A binder for this site on a DUF1934 domain-containing protein from Insulibacter thermoxylanivorax has to cover strands and loops where acidic side chains lie among nonpolar ones, burying hydrophobic surface without stranding a charge. All structures and outcomes here are computed, not measured: each mutation's effect is deduced from how a predictive model rates the interface.

Target sequence: MSQRLPVNIKLVSIWDDEQIEQDYKGELYQKGSIVYVRYTEQDEQGGMTRTVVKLSEREIKIMRRGEIESEQTFVLHHKRKGHHRTPAGTLPIVTDTRSMRLEQQNGRWTAAWSYILYVADEPAGTFNLKLNIQEEAI

Starting binder: NLKQKIKVERLFKKILLNVLRNKAKKQKDPEEKKQYEEIIKAIEKAKTPEEAFEILKEYKDVVKKIIPYAYLMLEFLEFQSGLIEKEKKQ

Computed backbone of the complex, before any changes:
């Protein structure tokens, strides 16, 4: 039976020299060497988007469900197809992952990776992401 | 978060301009190429995604396939950055 730990999540996104930082509260559970982190956002009309991030040694995957459905897979040194779906249509995307590092220490999980984003078969920039997850203090 | 929204909007503009510039390079028809160049110059001056969409709509016969793609692209960037609430209420 999986244990869900309440966590604080900080996502830092850097595109070229621009940095965006986002904070979430969510839940983490671990199944063997694979870590799953879940968080939810609610819009003004009560609509919900639930995001799940899968962290494993060879793969990071971000999955969204709700009014927006999406999937992004990151595999070091590979291009992976993903998508972003709304009622208006489906946007195919491609990620070319250039670096990936995962670390775990008591109550703290860190993932750092870099990728090139392709949209409409055009390179759209290089992203550097760092996901910091900290177990909430009780 | 207003600061994060402004950063996402800058990312959107950079990507949209790159898409348009690459399409302009691939145009064989000189008249269509000129129209793409006009669109690019106008979008370089746009301060918001809304302004960029107004410009795209003015040239919809040239860029009609780009408009829904640009909208999806903006929504994708907002999800990537966690700024998706609040904008879907239409």
């Amino acid at each position: 039976m999986s244990q869900r730990l309440p966590v604080n999540i900080k996502l830092v996104s850097i595109w070229d020299d621009e940095q965006i930082e986002q904070d979430y509260k969510g839940e983490l559970y671990q199944k063997g060497s694979i870590v799953y982190v879940r968080y939810t956002e609610q819009d003004e009309q009560g609509g919900m988007t639930r995001t799940v991030v899968k962290l494993s040694e060879r793969e990071i995957k971000i999955m969204r469900r709700g009014e927006i459905e999406s999937e992004q897979t990151f595999v070091l040194h590979h291009k992976r197809k993903g998508h972003h779906r709304t009622p208006a249509g489906t946007l195919p995307i491609v990620t070319d992952t250039r670096s990936m590092r995962l670390e775990q220490q008591n109550g703290r999980w860190t993932a750092a990776w870099s990728y090139i984003l392709y949209v409409a078969d055009e390179p759209a920039g290089t992203f550097n992401l760092k996901l910091n997850i900290q177990e909430e203090a009780i | 978060n207003l600061k994060q929204k402004i950063k996402v909007e800058r990312l959107f503009k950079k990507i949209l301009l790159n898409v348009l510039r690459n399409k302009a390079k691939k145009q064989k028809d000189p008249e269509e190429k000129k129209q793409y160049e006009e669109i690019i110059k106008a979008i370089e001056k746009a301060k918001t995604p809304e302004e960029a969409f107004e410009i795209l709509k003015e040239y919809k016969d040239v860029v009609k396939k780009i408009i829904p793609y640009a909208y999806l692209m903006l929504e994708f960037l907002e999800f990537q950055s966690g700024l998706i609430e609040k904008e879907k209420k239409q």

The binder meets the target through helices 1 and 3. Each variant is made from, and compared with, the best design so far.

Arg10 to Glu with Met73 to Arg is predicted to be severely damaging, and no reliable pose emerges. In helix 1, Arg10 rests against the target's Glu18, so Glu would bring like charges together. In helix 3, Met73 grazes the target's Leu91 and Val119, poor surroundings for a charge. Either mutation could be responsible.

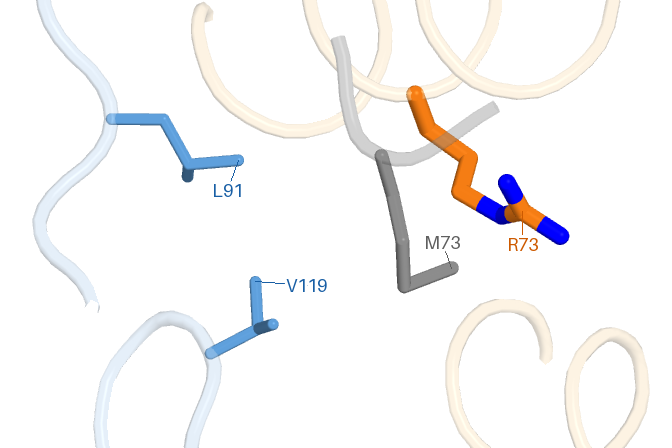
Met73 to Arg near the target's Leu91 and Val119, with the old side chain gray, the new one orange and target residues blue. The close-ups each come from a single predicted structure, whose polar contacts are dashed; the text counts only contacts that most of the models share.

Glu85 to Tyr with Lys86 to Ala is predicted to be tolerated. Both original helix 3 residues only brush the target's Asp43. Tyr85 lies against target residues Glu41, Gln42 and Asp43, while Ala86 skims Glu44. Contacts lost by the binder's Gln4 and Lys7 may offset the added packing. The pair is not kept.

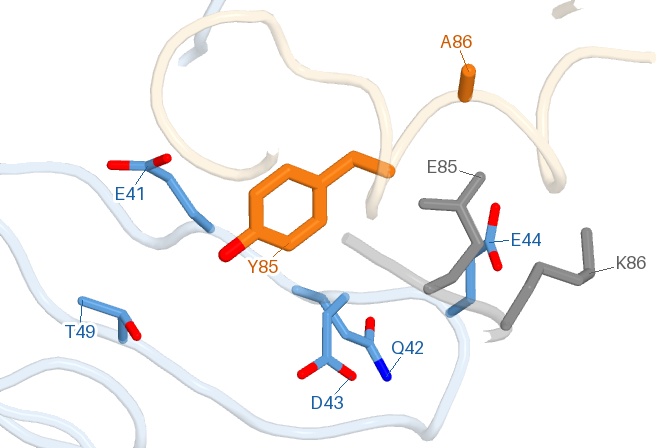
Glu85 to Tyr and Lys86 to Ala beside target residues Glu41 to Glu44, with the old binder overlaid on the new pose.

Leu72 to Ile with Phe76 to Lys gives a predicted loss, leaving the binding mode uncertain. On helix 3, Leu72 covers the target's Ala88, Gly89 and Leu91, and Phe76 meets its Gln72, His84, Leu91 and Ile93. Lys would put a charge in this largely nonpolar patch, although the different branching of Ile may also matter.

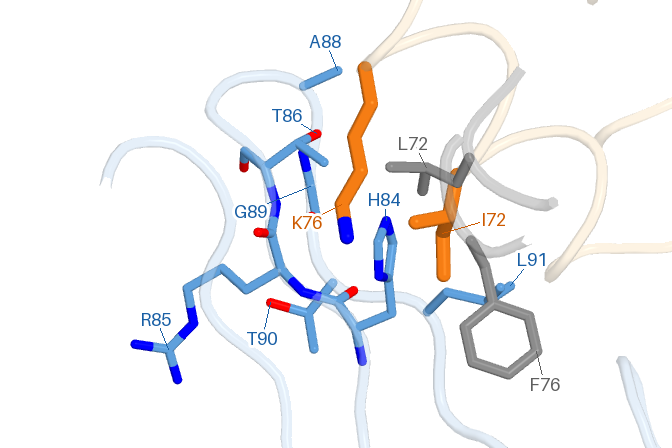
Leu72 to Ile and Phe76 to Lys, overlaid on the earlier pose, near the target's His84, Ala88 and Leu91.

Glu85 to Arg with Lys88 to Leu makes no appreciable predicted difference and is set aside. Arg85 turns a glancing contact with the target's Asp43 into a salt bridge, while Leu88 gives up the light contact of Lys with Asp43 and Glu67. The binder's Arg10 and Lys14 also gain salt bridges. Such exposed pairs may add little because water competes for the charges.

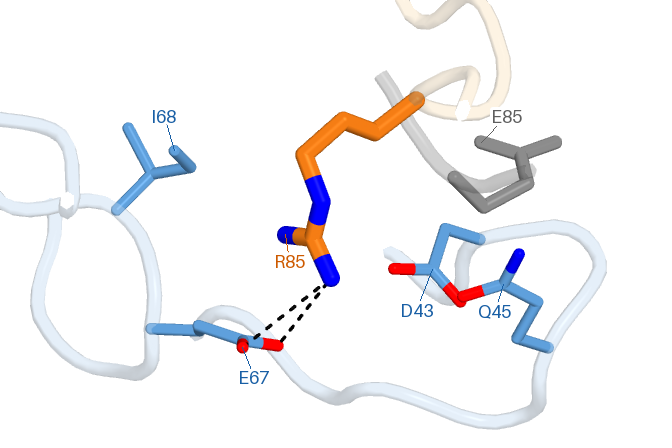
Glu85 to Arg near the target's Asp43, with the old binder overlaid on the new pose.

Phe76 to Val with Glu85 to Gln is predicted to be harmful, and the binder cannot be placed with confidence. Position 85 has already accepted Tyr and Arg, so suspicion falls on Val76, which is nonpolar but probably too short to span the target's His84, Leu91 and Ile93.

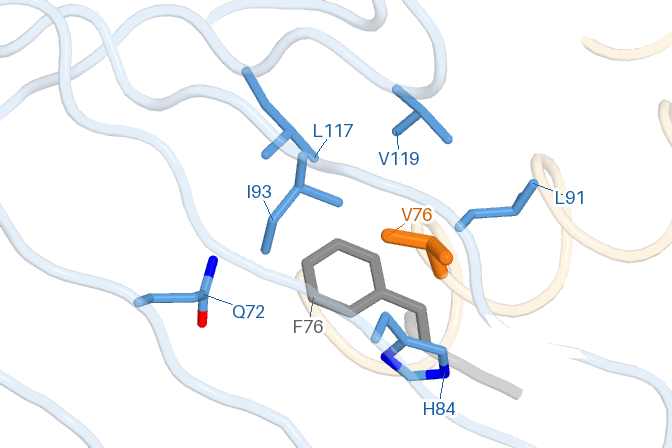
Phe76 to Val among the target's Gln72, His84, Leu91 and Ile93.

Phe79 to Tyr with Gln80 to Met is predicted to be advantageous, and both helix 3 mutations are carried forward. Phe79 touches the target's Thr49, Arg64, Ile68 and His84, whereas Tyr79 settles on Ile68. Met80 trades a hydrogen bond to the target's Gln72 for packing against Trp15 and Arg64. The binder's Arg10 gains a salt bridge to Glu18, while its Gln4 and Lys7 lose contacts. A flexible nonpolar chain plausibly suits the Trp15 ring, but neither mutation can be credited alone.

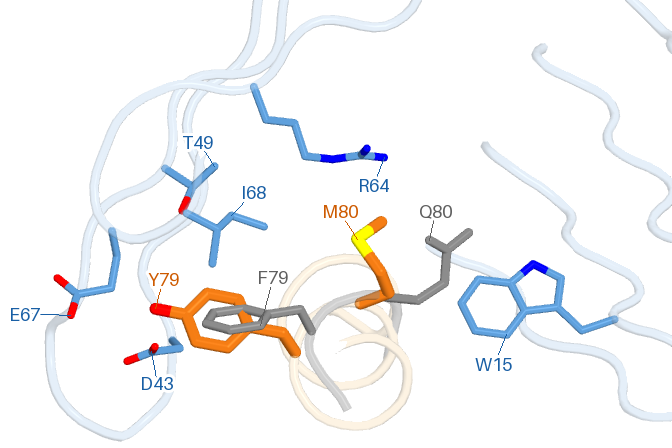
Phe79 to Tyr and Gln80 to Met near the target's Trp15, Arg64 and Ile68, with the old binder overlaid on the new pose.

Ser81 to Ala is predicted to be harmless. In helix 3, Ser81 just reaches the target's Ile20 and Gln22, and Ala sits against Ile20. The hydroxyl appears dispensable, but with no gain the best design so far retains Ser.

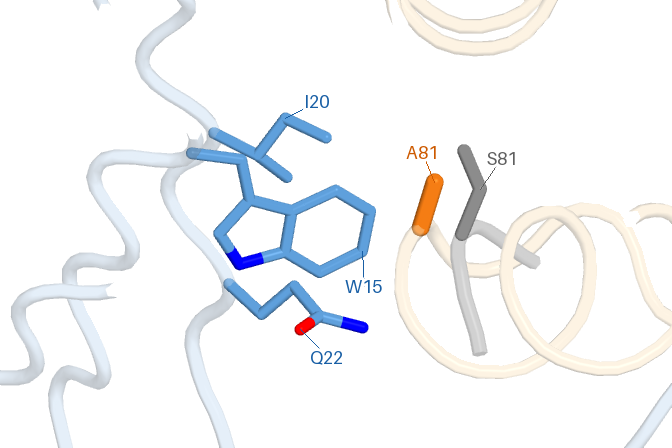
Ser81 to Ala near the target's Ile20 and Gln22.

Leu11 to Thr with Gly82 to Asn produces a large predicted loss and no dependable pose. Leu11, in helix 1, lies against the target's Trp15, which the shorter, more polar Thr would probably cover poorly. Gly82, in helix 3, has no consistent target contact, though its replacement could still contribute.

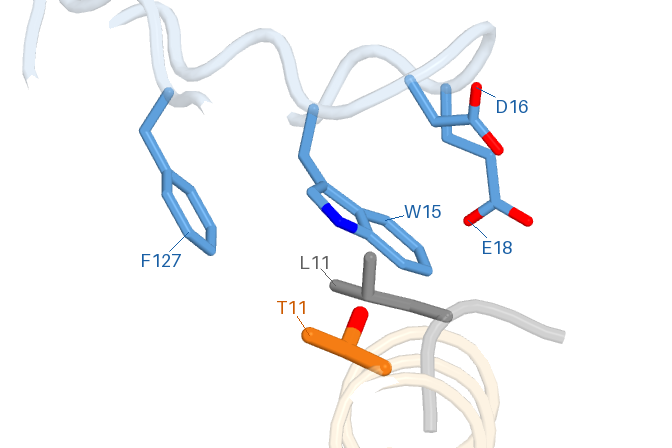
Leu11 to Thr near the target's Trp15 and Phe127.

Arg21 to Lys with Tyr69 to Phe is predicted to be very harmful, with no clear docking arrangement. Arg21, in helix 1, makes no lasting target contact. Tyr69, in helix 3, rests on the target's Leu91, Pro92 and Ala120, and Phe preserves its ring. The contacts do not explain so large an effect.

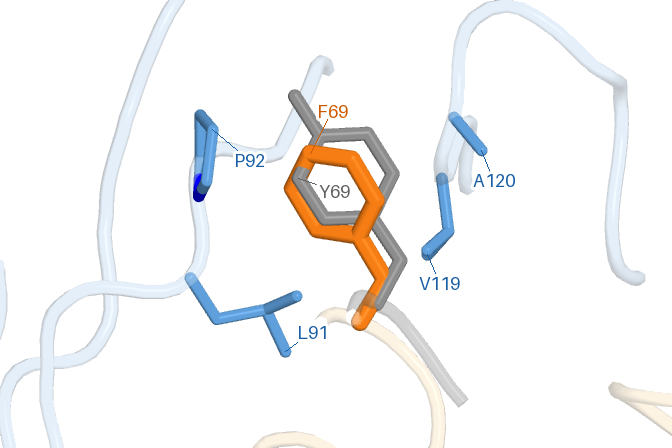
Tyr69 to Phe beside the target's Leu91, Pro92 and Ala120.

Glu75 to Val with Ser81 to Ala gives a predicted gain, and both are adopted. Val75, in helix 3, drops the hydrogen bond from Glu to the target's Thr86 but keeps the packing, and the binder's Met73 now packs against the target's Leu91. Ala81 has no persistent contact here and was neutral alone, so Val75 is the likelier cause, perhaps because it covers Thr86 without partly burying a charge.

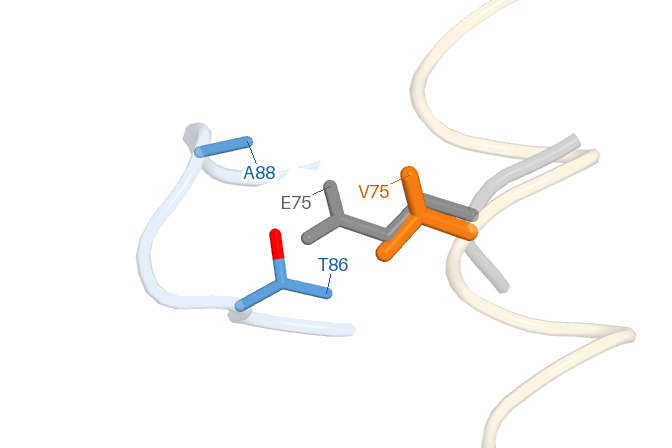
Glu75 to Val next to the target's Thr86 and Ala88.

Tyr69 to Met with Lys89 to Leu is predicted to be damaging. Of the target's Leu91, Pro92 and Ala120, Met69 retains only Pro92. At the end of helix 3, Leu89 reaches the target's Pro87 where Lys had no steady partner, but the binder's Tyr79 loses contact with the target's Glu67. Reduced coverage at position 69 may contribute, although even Phe there accompanied a loss.

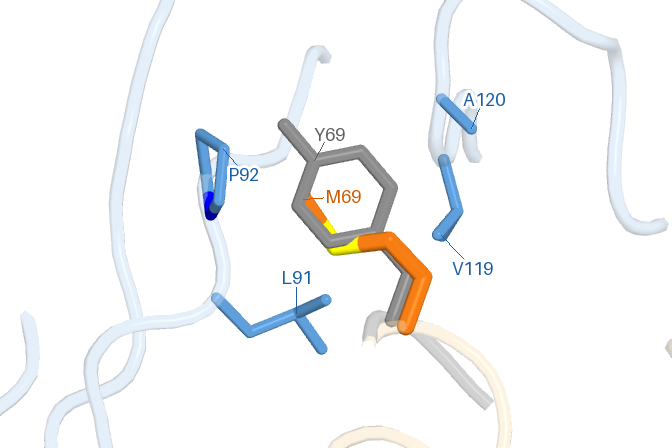
Tyr69 to Met near the target's Leu91, Pro92 and Ala120.

Asn18 to Tyr with Asn22 to Glu brings a steep predicted loss, and the pose becomes unreliable. These helix 1 asparagines hydrogen-bond to the target's backbone at Ala124 and Pro123, respectively. Tyr is probably too bulky to do the same, while Glu lacks a side-chain donor and would face the target's Glu122.

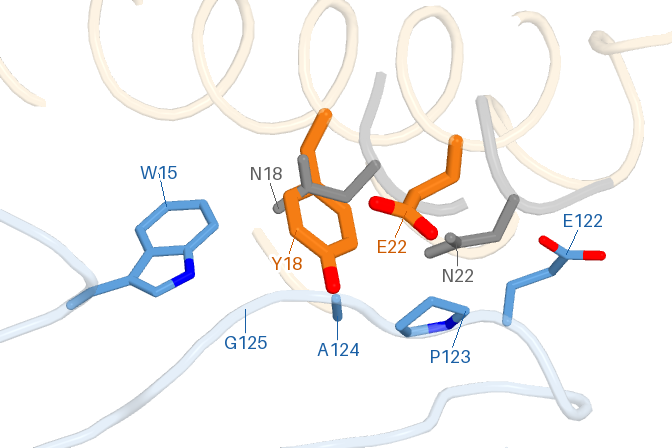
Asn18 to Tyr and Asn22 to Glu along the target's Glu122, Pro123 and Ala124.

Leu11 to Phe with Lys26 to Tyr is predicted to be highly damaging, with no trustworthy placement. Phe may crowd the target's Trp15, and Tyr26, further along helix 1, cannot reproduce the salt bridge from Lys to the target's Glu122. The two effects cannot be separated.

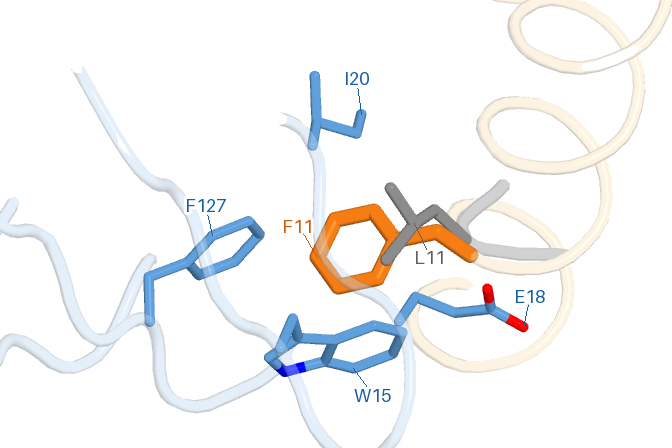
Leu11 to Phe, overlaid on the earlier pose, near the target's Trp15 and Phe127.

For Val19 to Leu with Met80 to Tyr, the predicted loss is large and the pose unresolved. Val19, in helix 1, sits against the target's Glu122 and Ala124. Met80 packs on its Arg64 and makes a backbone hydrogen bond to Gln22. Both replacements add bulk and may hold the helices off the surface.

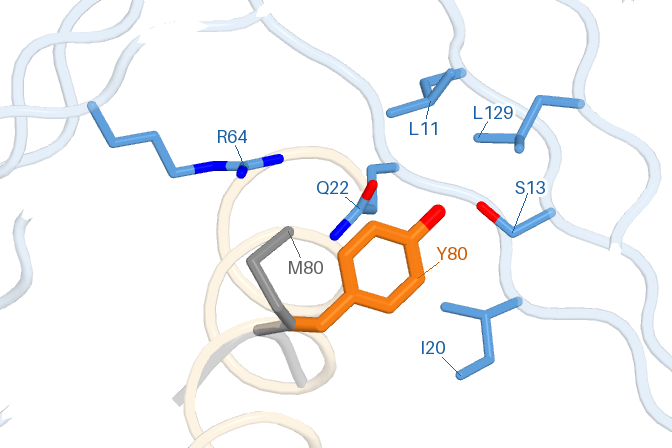
Met80 to Tyr, overlaid on the earlier pose, near the target's Gln22 and Arg64.

Lys14 to Arg is predicted to be helpful and is carried forward. From helix 1, Lys14 forms salt bridges with the target's Asp16 and Asp17. Arg pairs with Asp16 alone, and the binder's Leu11 gains contact with the target's Phe127. The flat guanidinium group may hold the carboxylate in a geometry that seats the helix better.

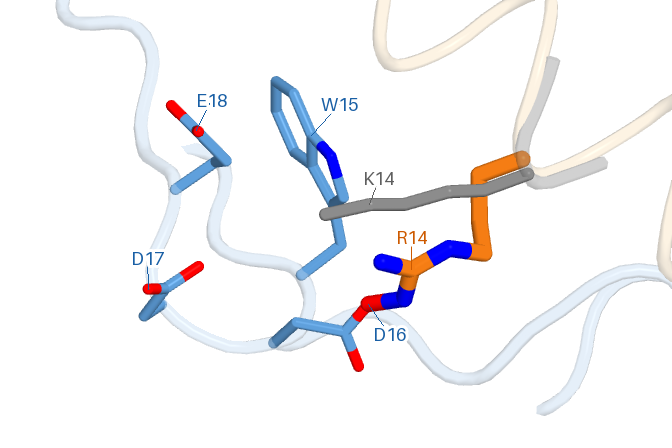
Lys14 to Arg beside the target's Asp16 and Asp17.

Leu11 to Thr with Gly82 to Asn, now alongside Arg14, is predicted to be strongly harmful. The pose shifts, and Thr11 meets the target's Ala124 instead of Trp15 and Phe127, while Asn82 finds no stable partner. The binder's Lys7 moves to Trp15 and Asp16, and its Arg10 and Arg14 lose their salt bridges. This suggests that Leu11 holds helix 1 in register.

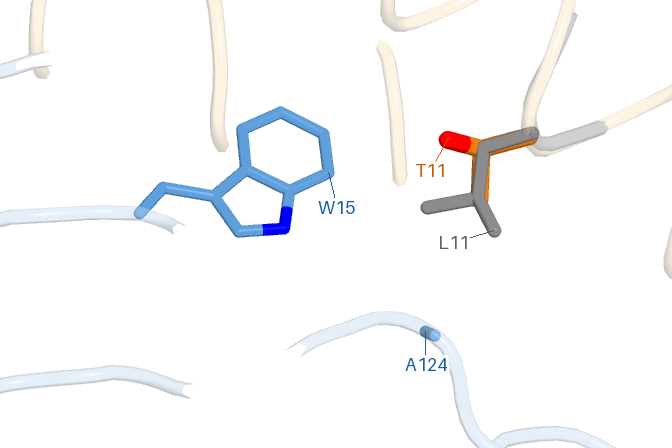
Leu11 to Thr near the target's Trp15 and Ala124, with the old binder overlaid on the new pose.

Leu77 to Phe with Gly82 to Asn yields a predicted gain, and both are kept. Neither Leu nor Phe at position 77 consistently touches the target, and Asn82 only grazes its Glu44. The binder's Met73 gains contact with the target's Val119, while Met80 leaves Arg64. Direct contacts explain little, so the benefit may come from how helix 3 is supported. The result also points to Thr11 as the main liability in the earlier variants containing Asn82.

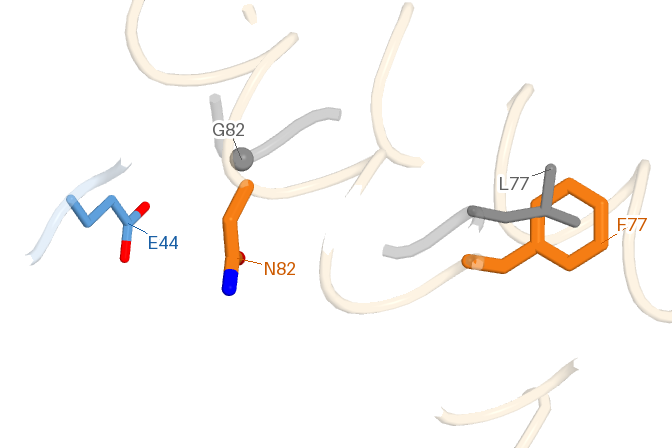
Gly82 to Asn and Leu77 to Phe, shown with the target's Glu44.

This variant is the best overall. It carries Arg14, Val75, Phe77, Tyr79, Met80, Ala81 and Asn82, and its confidently modelled interface is predicted to be far better than that of the starting binder.

Final binder: NLKQKIKVERLFKRILLNVLRNKAKKQKDPEEKKQYEEIIKAIEKAKTPEEAFEILKEYKDVVKKIIPYAYLMLVFFEYMANLIEKEKKQ

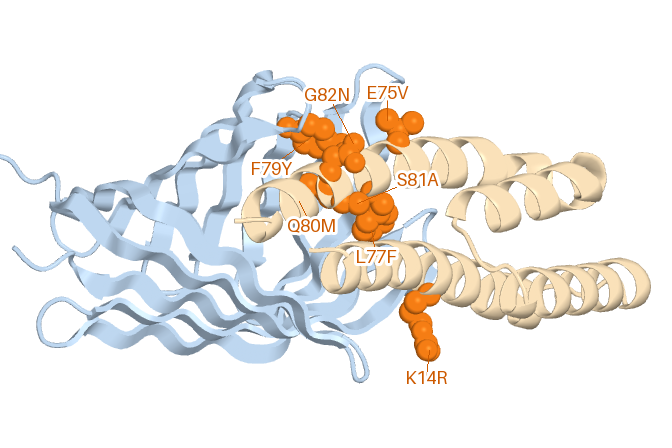
The final complex, with the target pale blue, the binder pale orange and side chains that differ from the start as orange spheres.

The predictions favor a nonpolar center flanked by positive charges and hydrogen-bond donors, although paired mutations leave many individual preferences inferred. On helix 1, they favor Leu11 against the target's Trp15 and Phe127, a compact Val19, and Asn18 and Asn22 bonding to the target's backbone. The binder's Arg10, Arg14, Lys23 and Lys26 match the target's acidic Glu18, Asp16 and Glu122.

On helix 3, they favor Tyr69, Leu72 and Met73 around the target's Leu91 and Val119, a small nonpolar Val75 on Thr86, and aromatic Phe76 and Tyr79 around His84 and Ile68. Tyr79 also hydrogen-bonds to the target's Thr49, and Met80 accompanies it in the gain. Binder positions 81, 85, 86 and 88 appear permissive, and extra contacts there bring no evident predicted benefit. The changes to avoid are charges in the nonpolar patch, acids facing target acids, replacement of Leu11, Tyr69 or Phe76, and added bulk at binder positions 18, 19 and 80.